# Side-chain variants of a nanobody against a DjlA N-terminal domain-containing protein

The starting design is a nanobody (VHH) that sets all three complementarity-determining regions (CDRs) against helices and adjoining loops of its target, a co-chaperone DjlA N-terminal domain-containing protein from Methyloceanibacter. All structures and binding effects described here are computed, and none has been measured.

Target sequence: MANRAHFRTIGRAETQEEEPAVSDEISKCDVILRAMVAMAGADGHLDSREVSLIQEIYEDCTGKALAADAVARAAQENTEAEFRDSLVAITPSLDHITKDEILCAAYRVLLADNRVAGEERKELHDMAKALKVSEIHLSALLEELAATLHQ

Starting nanobody: QWQLVESGGGLVQAGGSLRLSCTASGFTVRRADMGWYRQTAGNEREWVAAITVVGLIRYADSVKGRFTISRDNAKNTVYLQMNSLKPEDTAVYYCAANDPSTPVTNTEFDYWGQGTPVTVSS

Computed backbone of the complex, before any changes:
């Protein structure tokens, strides 16, 4: 039953809307990429260790290579505010494991640089708020990840 | 296409240990979200543990500290090591997988194994 007639006949929305195509059709791998580049760009610095980690995680997720210049473009083209707005929009449809996964990826980027910036920690907390993850839950998650990742 | 086969279930005394295996075919476990669920008679399936494509590991509170999920990419297999087993762990255990390339809002696991029964005698 591949007929799409009954889907497109209902009040086709204004054509003005479709330009920045950030939608609930986005894959988990792409949401994870956006979270990682948002963290990497939070202090205006894109560290080679952060880029390498982002490449590794995305390539493991998709099976496709990600060039370093594509990481840099994603970090420049995706504002933190736009990313947080997209998270707020899809958060009601996300399960708890997916929310933890997004925060885990962001936290790994935070740890990849030996420099720990307060702006990156604040961005992680803002990301958790957009995902409706409580401060208590975030604290517990980070404690678990710190213990696991330092091993 | 994607297939999961569990093994390692059986009868064990309380306090004992058991290791479940889930061998995948048609995909690489490294590139999937993998989970374990369990079901007792008359109840819905209960999530037990997950290992995600980003390496996040999560456990249900009822099994934390006793169960360990792990992944062996060379054997394309996910394990659930169950220690300090209790009679309330008696259930049919299911391996499940989700393709992370589908929309992020799709939270259902699309692929399930046949289940392997575990009985913990008191």
């Amino acid at each position: 039953m591949a007929n799409r007639a009954h889907f497109r006949t209902i009040g086709r929305a204004e054509t003005q809307e479709e330009e920045p195509a950030v939608s609930d059709e986005i894959s988990k791998c792409d949401v994870i990429l956006r979270a990682m580049v948002a963290m990497a760009g939070a202090d205006g610095h894109l560290d080679s260790r952060e880029v390498s980690l982002i490449q590794e995680i995305y390539e493991d997720c998709t099976g496709k290579a990600l060039a370093a210049d594509a990481v840099a473009r994603a970090a420049q083209e995706n504002t933190e505010a736009e990313f947080r707005d997209s998270l707020v929009a899809i958060t009601p449809s996300l399960d708890h494991i997916t929310k933890d996964e997004i925060l885990c990826a962001a936290y790994r980027v935070l740890l990849a640089d030996n420099r720990v910036a307060g702006e990156e920690r604040k961005e992680l907390h803002d990301m958790a708020k957009a995902l409706k993850v409580s401060e208590i839950h975030l604290s517990a998650l980070l404690e678990e990840l710190a213990a696991t990742l330092h091993q | 296409q994607w297939q999961l086969v569990e093994s390692g279930g059986g009868l064990v005394q309380a306090g004992g240990s058991l290791r479940l295996s889930c061998t995948a075919s048609g995909f690489t476990v490294r590139r999937a979200d993998m989970g374990w669920y369990r079901q007792t008679a008359g109840n819905e399936r209960e999530w037990v543990a997950a290992i995600t494509v980003v390496g996040l590991i999560r456990y249900a509170d009822s099994v934390k500290g006793r169960f360990t999920i792990s992944r062996d990419n060379a054997k394309n297999t996910v394990y659930l090591q169950m220690n300090s087993l209790k009679p309330e762990d008696t259930a049919v255990y299911y391996c499940a997988a989700n393709d992370p390339s589908t929309p992020v809002t799709n939270t259902e696991f699309d692929y399930w194994g046949q289940g392997t029964p575990v009985t913990v005698s008191s």

Numbering runs sequentially along each chain and follows no antibody scheme. CDR1 lies by target Asp60 to Gly63, CDR2 rests on the helix bearing target Asp100, Glu101 and Cys104, and CDR3 spans the regions around target Lys28 and Leu94. Each mutant is built from and compared with the incumbent, the best design so far, and its mutations carry forward only if it replaces that design.

## Binder positions 104 and 58

Val104Glu is predicted to be very harmful. Binder Val104 lies against target Lys28, Val31 and Leu94 and shares a backbone hydrogen bond with target Ile26, whereas the mutant cannot be placed reliably. Burying a carboxylate among these mostly nonpolar groups probably costs more than the nearby lysine can repay.

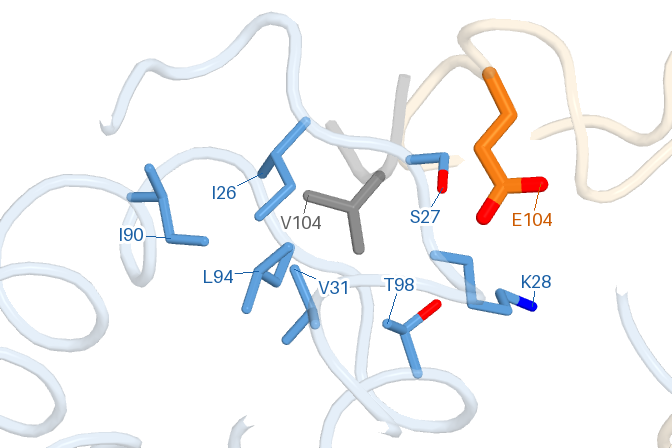
Val104Glu is overlaid on the earlier pose, with the old side chain gray, the new one orange and target residues, including Lys28, Val31 and Leu94, blue. Only one of the repeated predictions is pictured each time, with dashes for its possible hydrogen bonds; some don't hold up in repeat predictions, and the text doesn't count them.

With Arg58His, the modelled interface deteriorates sharply. The binder arginine forms salt bridges with target Asp100 and Glu144, and the mutant has no dependable pose. Histidine, shorter and mostly neutral, may give up those bridges without offering anything in exchange.

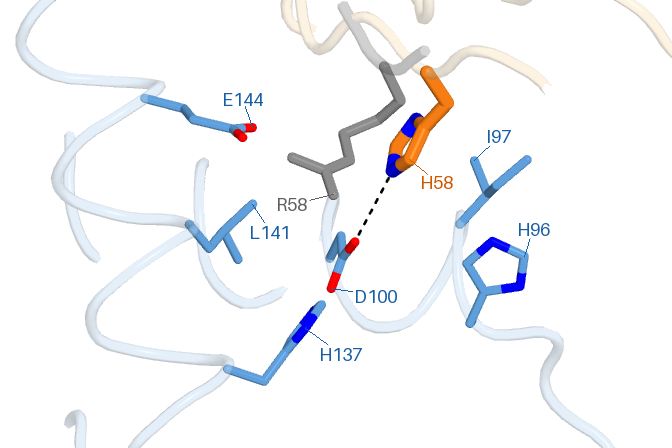
Arg58His is shown with target Ile97, Asp100 and Glu144.

Val104Asp is expected to reduce affinity greatly. No trustworthy pose shows what replaces the valine's packing against target Val31 and Leu94. Acids of both lengths fare poorly, suggesting that charge matters more than reach, and the starting design remains the incumbent.

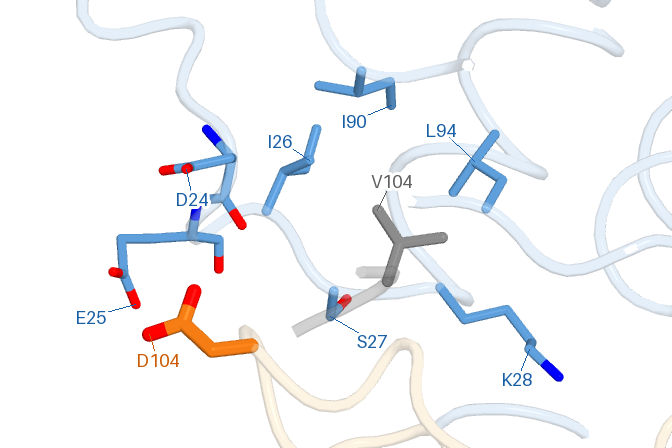
Val104Asp is overlaid on the earlier pose near target Ile26, Lys28 and Leu94.

## CDR2 along the target's Ile97 helix

Ala50Leu makes the modelled interaction much stronger. The binder alanine has no persistent partner, but leucine reaches target Ile97, plausibly filling a gap and shielding nonpolar surface from water. Although binder Pro100 stops packing against target Lys28, this mutant becomes the incumbent.

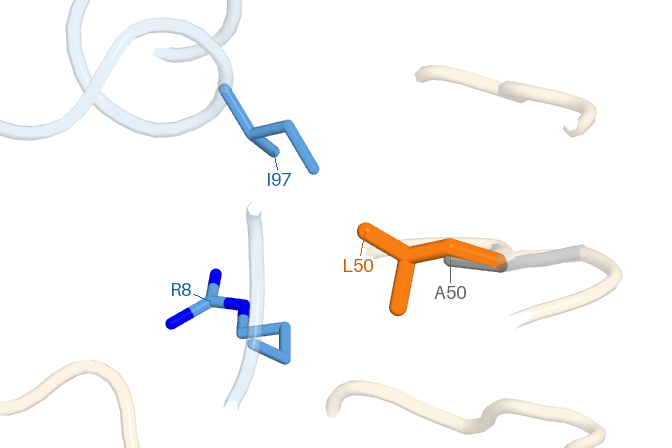
Ala50Leu is shown with target Arg8 and Ile97, the old binder overlaid on the new pose.

For Leu56Arg, a large loss of affinity is predicted. Binder Leu56 rests against target Asp100 and Glu101, which might seem natural partners for arginine, yet the mutant finds no reliable placement. The site may need compact packing against the helix more than a complementary charge.

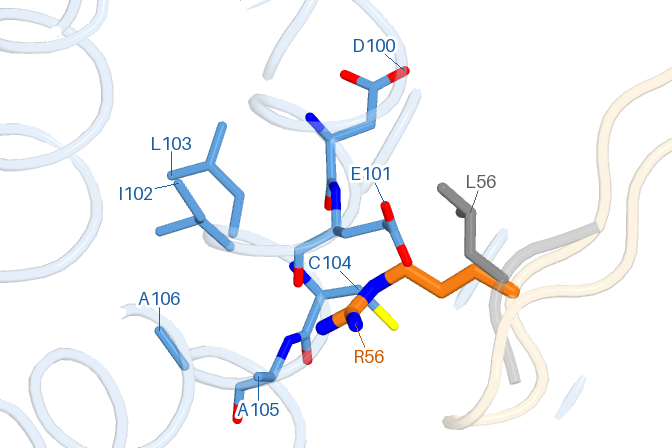
Leu56Arg is overlaid on the earlier pose beside target Asp100, Glu101 and Cys104.

## CDR3 and the surface around target Lys28 and Cys61

Together, Pro100Gly and Phe109Asp are predicted to be harmful. Glycine keeps the proline's backbone hydrogen bonds to target Lys28 and Cys29 but loses its packing against Cys29 and Cys61. Binder Asp109 gains a salt bridge to target Arg4, where phenylalanine only grazes target Thr9. The pose shifts, and binder Thr52 loses its hydrogen bond to target Glu101. A looser loop may contribute, but the mutations' effects cannot be separated.

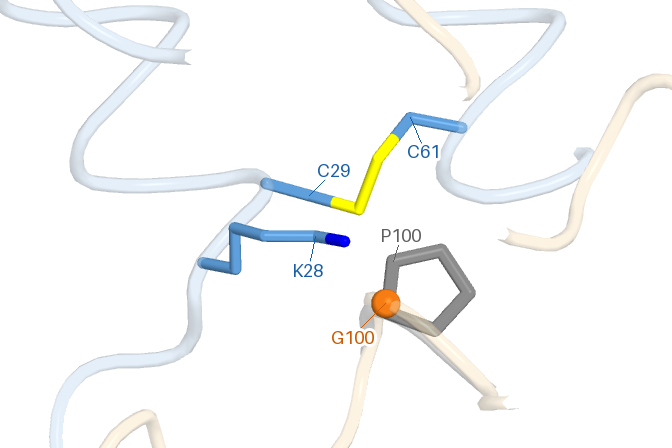
Pro100Gly is shown with target Lys28, Cys29 and Cys61.

Asp110Tyr is expected to enhance affinity and is carried forward. Neither side chain contacts the target steadily. Elsewhere, binder Arg30 gains a salt bridge to target Glu56 and binder Leu56 meets target Cys104, while binder Pro100 loses its backbone hydrogen bonds and binder Arg31 leaves target Gly63. These mixed changes do not clearly explain the gain.

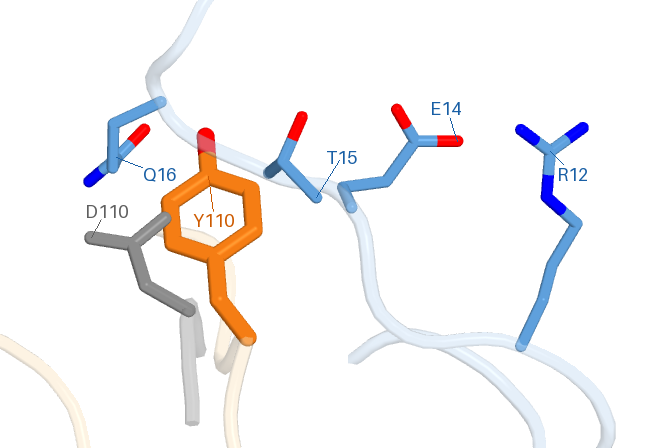
Asp110Tyr is shown with target Arg12, Glu14, Thr15 and Gln16.

Thr107Gln is predicted to be harmless but no real help, so the incumbent stands. Threonine just brushes target Asp95, whereas glutamine lies against target Lys28 and hydrogen-bonds to it. The new bond may merely replace bonds to water.

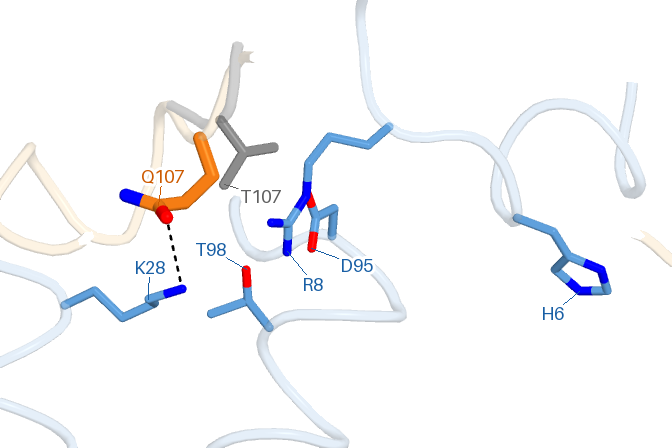
Thr107Gln is shown with target Lys28, Asp95 and Thr98.

When Val53Ile accompanies Phe109Ile, the modelled interaction gets weaker. Binder residue 53 keeps target Cys61 but trades target Asp60 for Ile32, and binder residue 109 loses its glancing contact with target His6 to Arg8. In the shifted pose, binder Pro100 regains its backbone hydrogen bonds, while binder Thr52 loses its bond to target Glu101. Either mutation could be responsible.

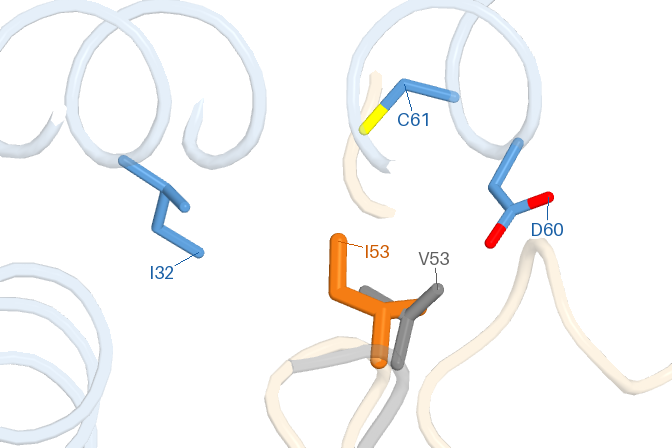
Val53Ile is shown with target Ile32, Asp60 and Cys61.

## CDR1 and CDR2 on the acidic patches

Arg58Tyr with Thr105Gln is expected to reduce affinity substantially. Tyrosine preserves packing against target Ile97, but a hydrogen bond to target Asp100 replaces the salt bridges to Asp100 and Glu144. Binder residue 105 touches target Ser93 in either form. The nanobody shifts, and its Val54 loses hold of target Ile32 and Arg108, so the cost may extend beyond the mutated sites.

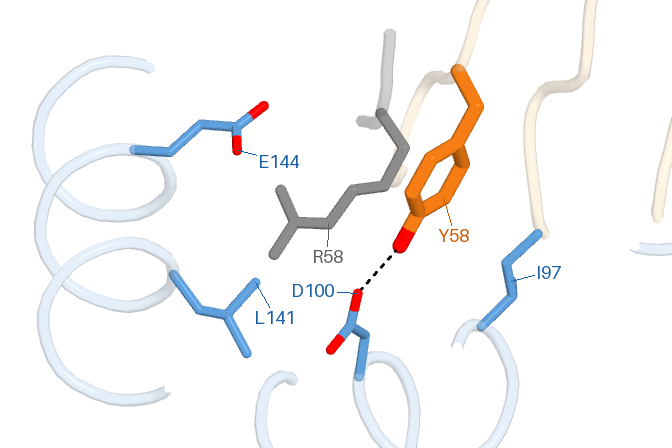
Arg58Tyr is shown with target Ile97, Asp100, Leu141 and Glu144.

The pair Val54Asn and Glu108Ala is predicted to be very harmful, and its pose is uncertain. In the incumbent, Val54 nestles among target Ile32, Glu101 and Cys104, with its backbone bonded to target Arg108, while binder Glu108 only skims the target's N-terminal segment. A polar amide in the valine's niche is the likelier cause, although it is not tested alone.

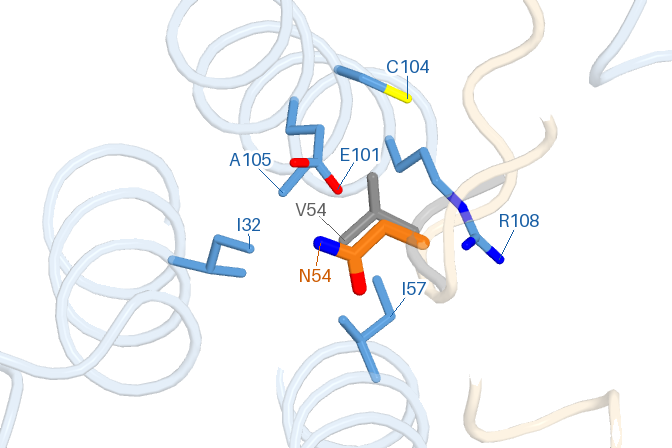
Val54Asn is overlaid on the earlier pose among target Ile32, Glu101, Cys104 and Arg108.

With Arg31Leu and Thr102Glu, the modelled interface deteriorates markedly. Leucine contacts target Asp60 and Gly63 but cannot keep the arginine's salt bridge to target Glu59. Binder residue 102 retains its backbone hydrogen bond to target Lys28. As the pose moves, binder Arg30 loses its bridge to target Glu56. Both mutations make the binder more negative, which may suit this acidic surface poorly.

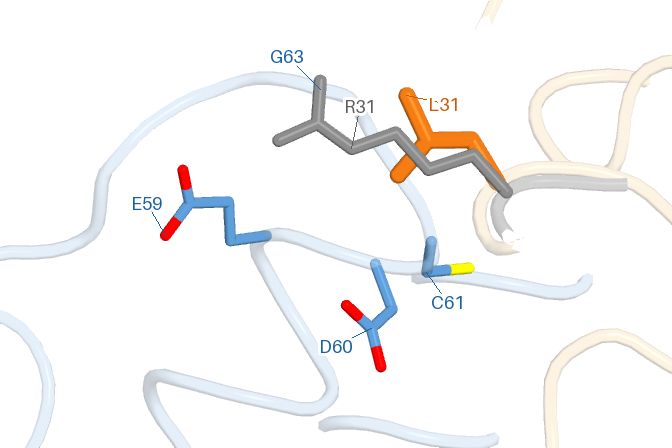
Arg31Leu is shown with target Glu59, Asp60 and Gly63.

## Between target Lys28 and Glu101

Thr52Tyr with Asn98Arg is predicted to be helpful, and both enter the incumbent. Tyrosine gives up the threonine's hydrogen bond to target Glu101 but packs against both Glu101 and Ile97. Binder residue 98, previously without a steady partner, now brings a potentially repulsive charge near target Lys28. The pose adjusts, with binder Val54 gaining target Ala105 and CDR3 losing target Val31 and Ser93. Broader packing may outweigh these costs, but the credit belongs to the pair.

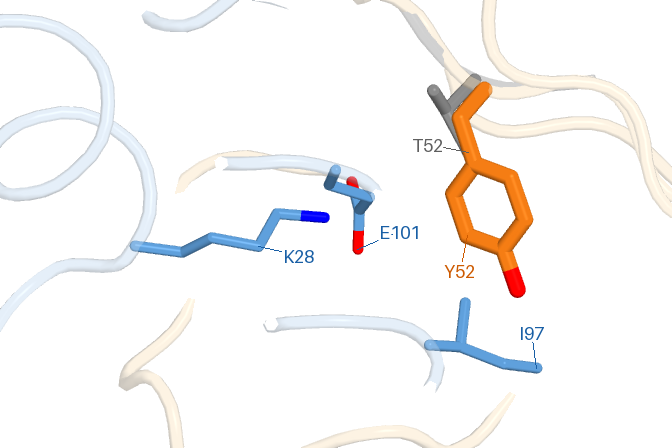
Thr52Tyr is shown with target Lys28, Ile97 and Glu101.

Thr102Gly leaves predicted affinity about the same and is not retained. The hydrogen bond to target Lys28 uses the backbone and survives removal of the side chain. The shifted pose adds salt bridges from binder Arg31 and Arg98 to target Asp60 and Glu101, respectively, without net benefit.

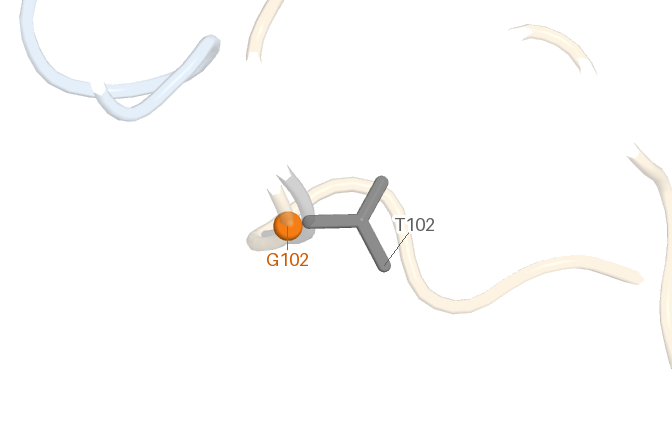
Thr102Gly is shown with no target residue near enough to draw.

Tyr52His makes the modelled interaction much weaker. Histidine still meets target Glu101 but no longer reaches Ile97, and binder Val54 loses target Ala105 as the pose changes. In this background, the larger ring appears valuable for covering the isoleucine.

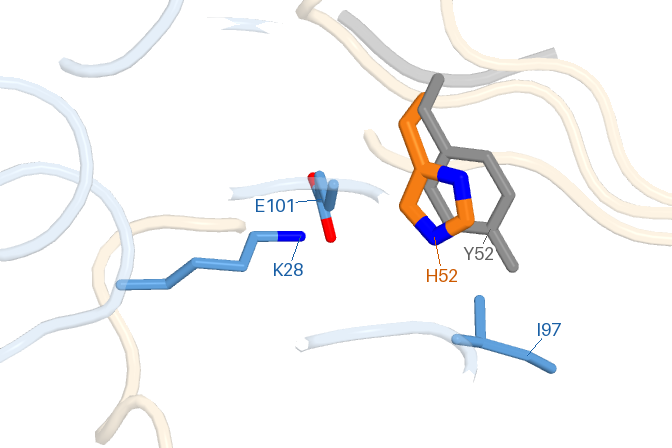
Tyr52His is shown with target Lys28, Ile97 and Glu101.

## CDR2 toward the target's C-terminal helix

Combining Gly55Asn with Phe109Val is expected to reduce affinity sharply. Binder residue 55 remains marginal, grazing target Arg108 and Thr148 instead of Cys104 and Arg108, and binder residue 109 loses its faint contact with target Thr9. CDR2 moves toward target Leu145 and Thr148, and binder Leu56 leaves target Asp100 and Glu101. Glycine may permit a turn that seats this loop, although its role is not isolated.

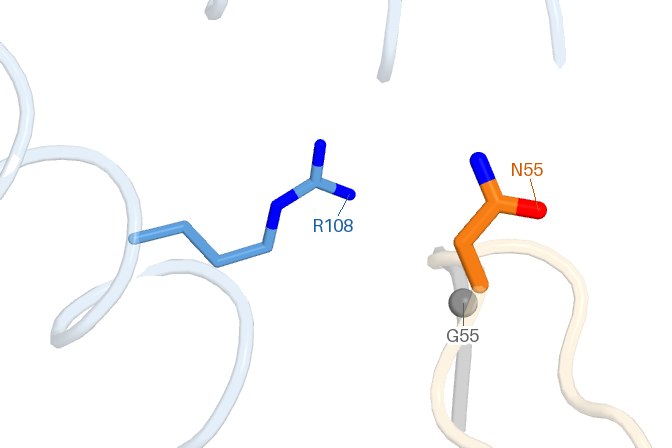
Gly55Asn is shown with target Arg108.

Arg30His with Arg58Ile leaves the modelled interface about as good as before, and the incumbent stays. Histidine keeps the packing against target Asp60 without the salt bridge. Isoleucine exchanges the bridges to target Asp100 and Glu144 for contact with Ile97, and the shifted CDR3 regains target Val31 and Ser93. Packing can apparently compensate for these charge pairs in this background.

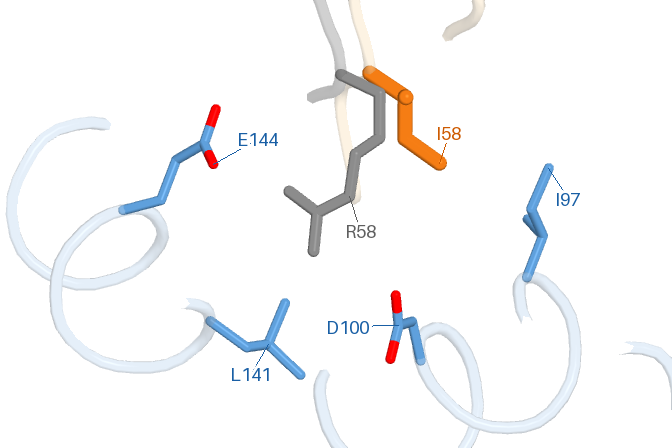
Arg58Ile is shown with target Ile97, Asp100, Leu141 and Glu144.

## The interface as a whole

The best design of the series carries Ala50Leu, Thr52Tyr, Asn98Arg and Asp110Tyr. Its interface is modelled with confidence, and it is predicted to bind far better than the starting design.

Final nanobody: QWQLVESGGGLVQAGGSLRLSCTASGFTVRRADMGWYRQTAGNEREWVALIYVVGLIRYADSVKGRFTISRDNAKNTVYLQMNSLKPEDTAVYYCAARDPSTPVTNTEFYYWGQGTPVTVSS

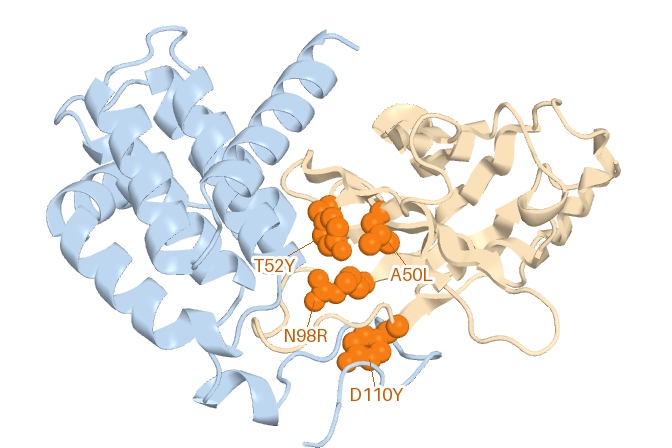
The final complex is shown with the target pale blue, the binder pale orange and side chains that differ from the start as orange spheres.

The predictions favor a binder that covers the target helix from Ile97 to Ala105 with nonpolar and aromatic side chains. Binder Val54 and Leu56 carry this contact, along with Tyr52, which arrives with Arg98 and is poorly replaced by histidine. Leucine at binder position 50 gives the clearest single gain, although its contact with target Ile97 is not evident in the final model. In CDR3, the predictions favor nonpolar Val104 beside target Leu94, with backbone hydrogen bonds to target Ile26 and Lys28 seating the loop. Binder Tyr110 is also favored, for unclear reasons.

Binder position 58 is well served by arginine facing target Asp100 and Glu144. Isoleucine is tolerated there alongside His30, whereas histidine alone and tyrosine paired with Gln105 are not. The models argue against acids at binder position 104 and arginine at 56. On the weaker evidence of paired mutations, they also favor keeping binder Arg31, Val53, Val54, Gly55, Pro100 and Phe109.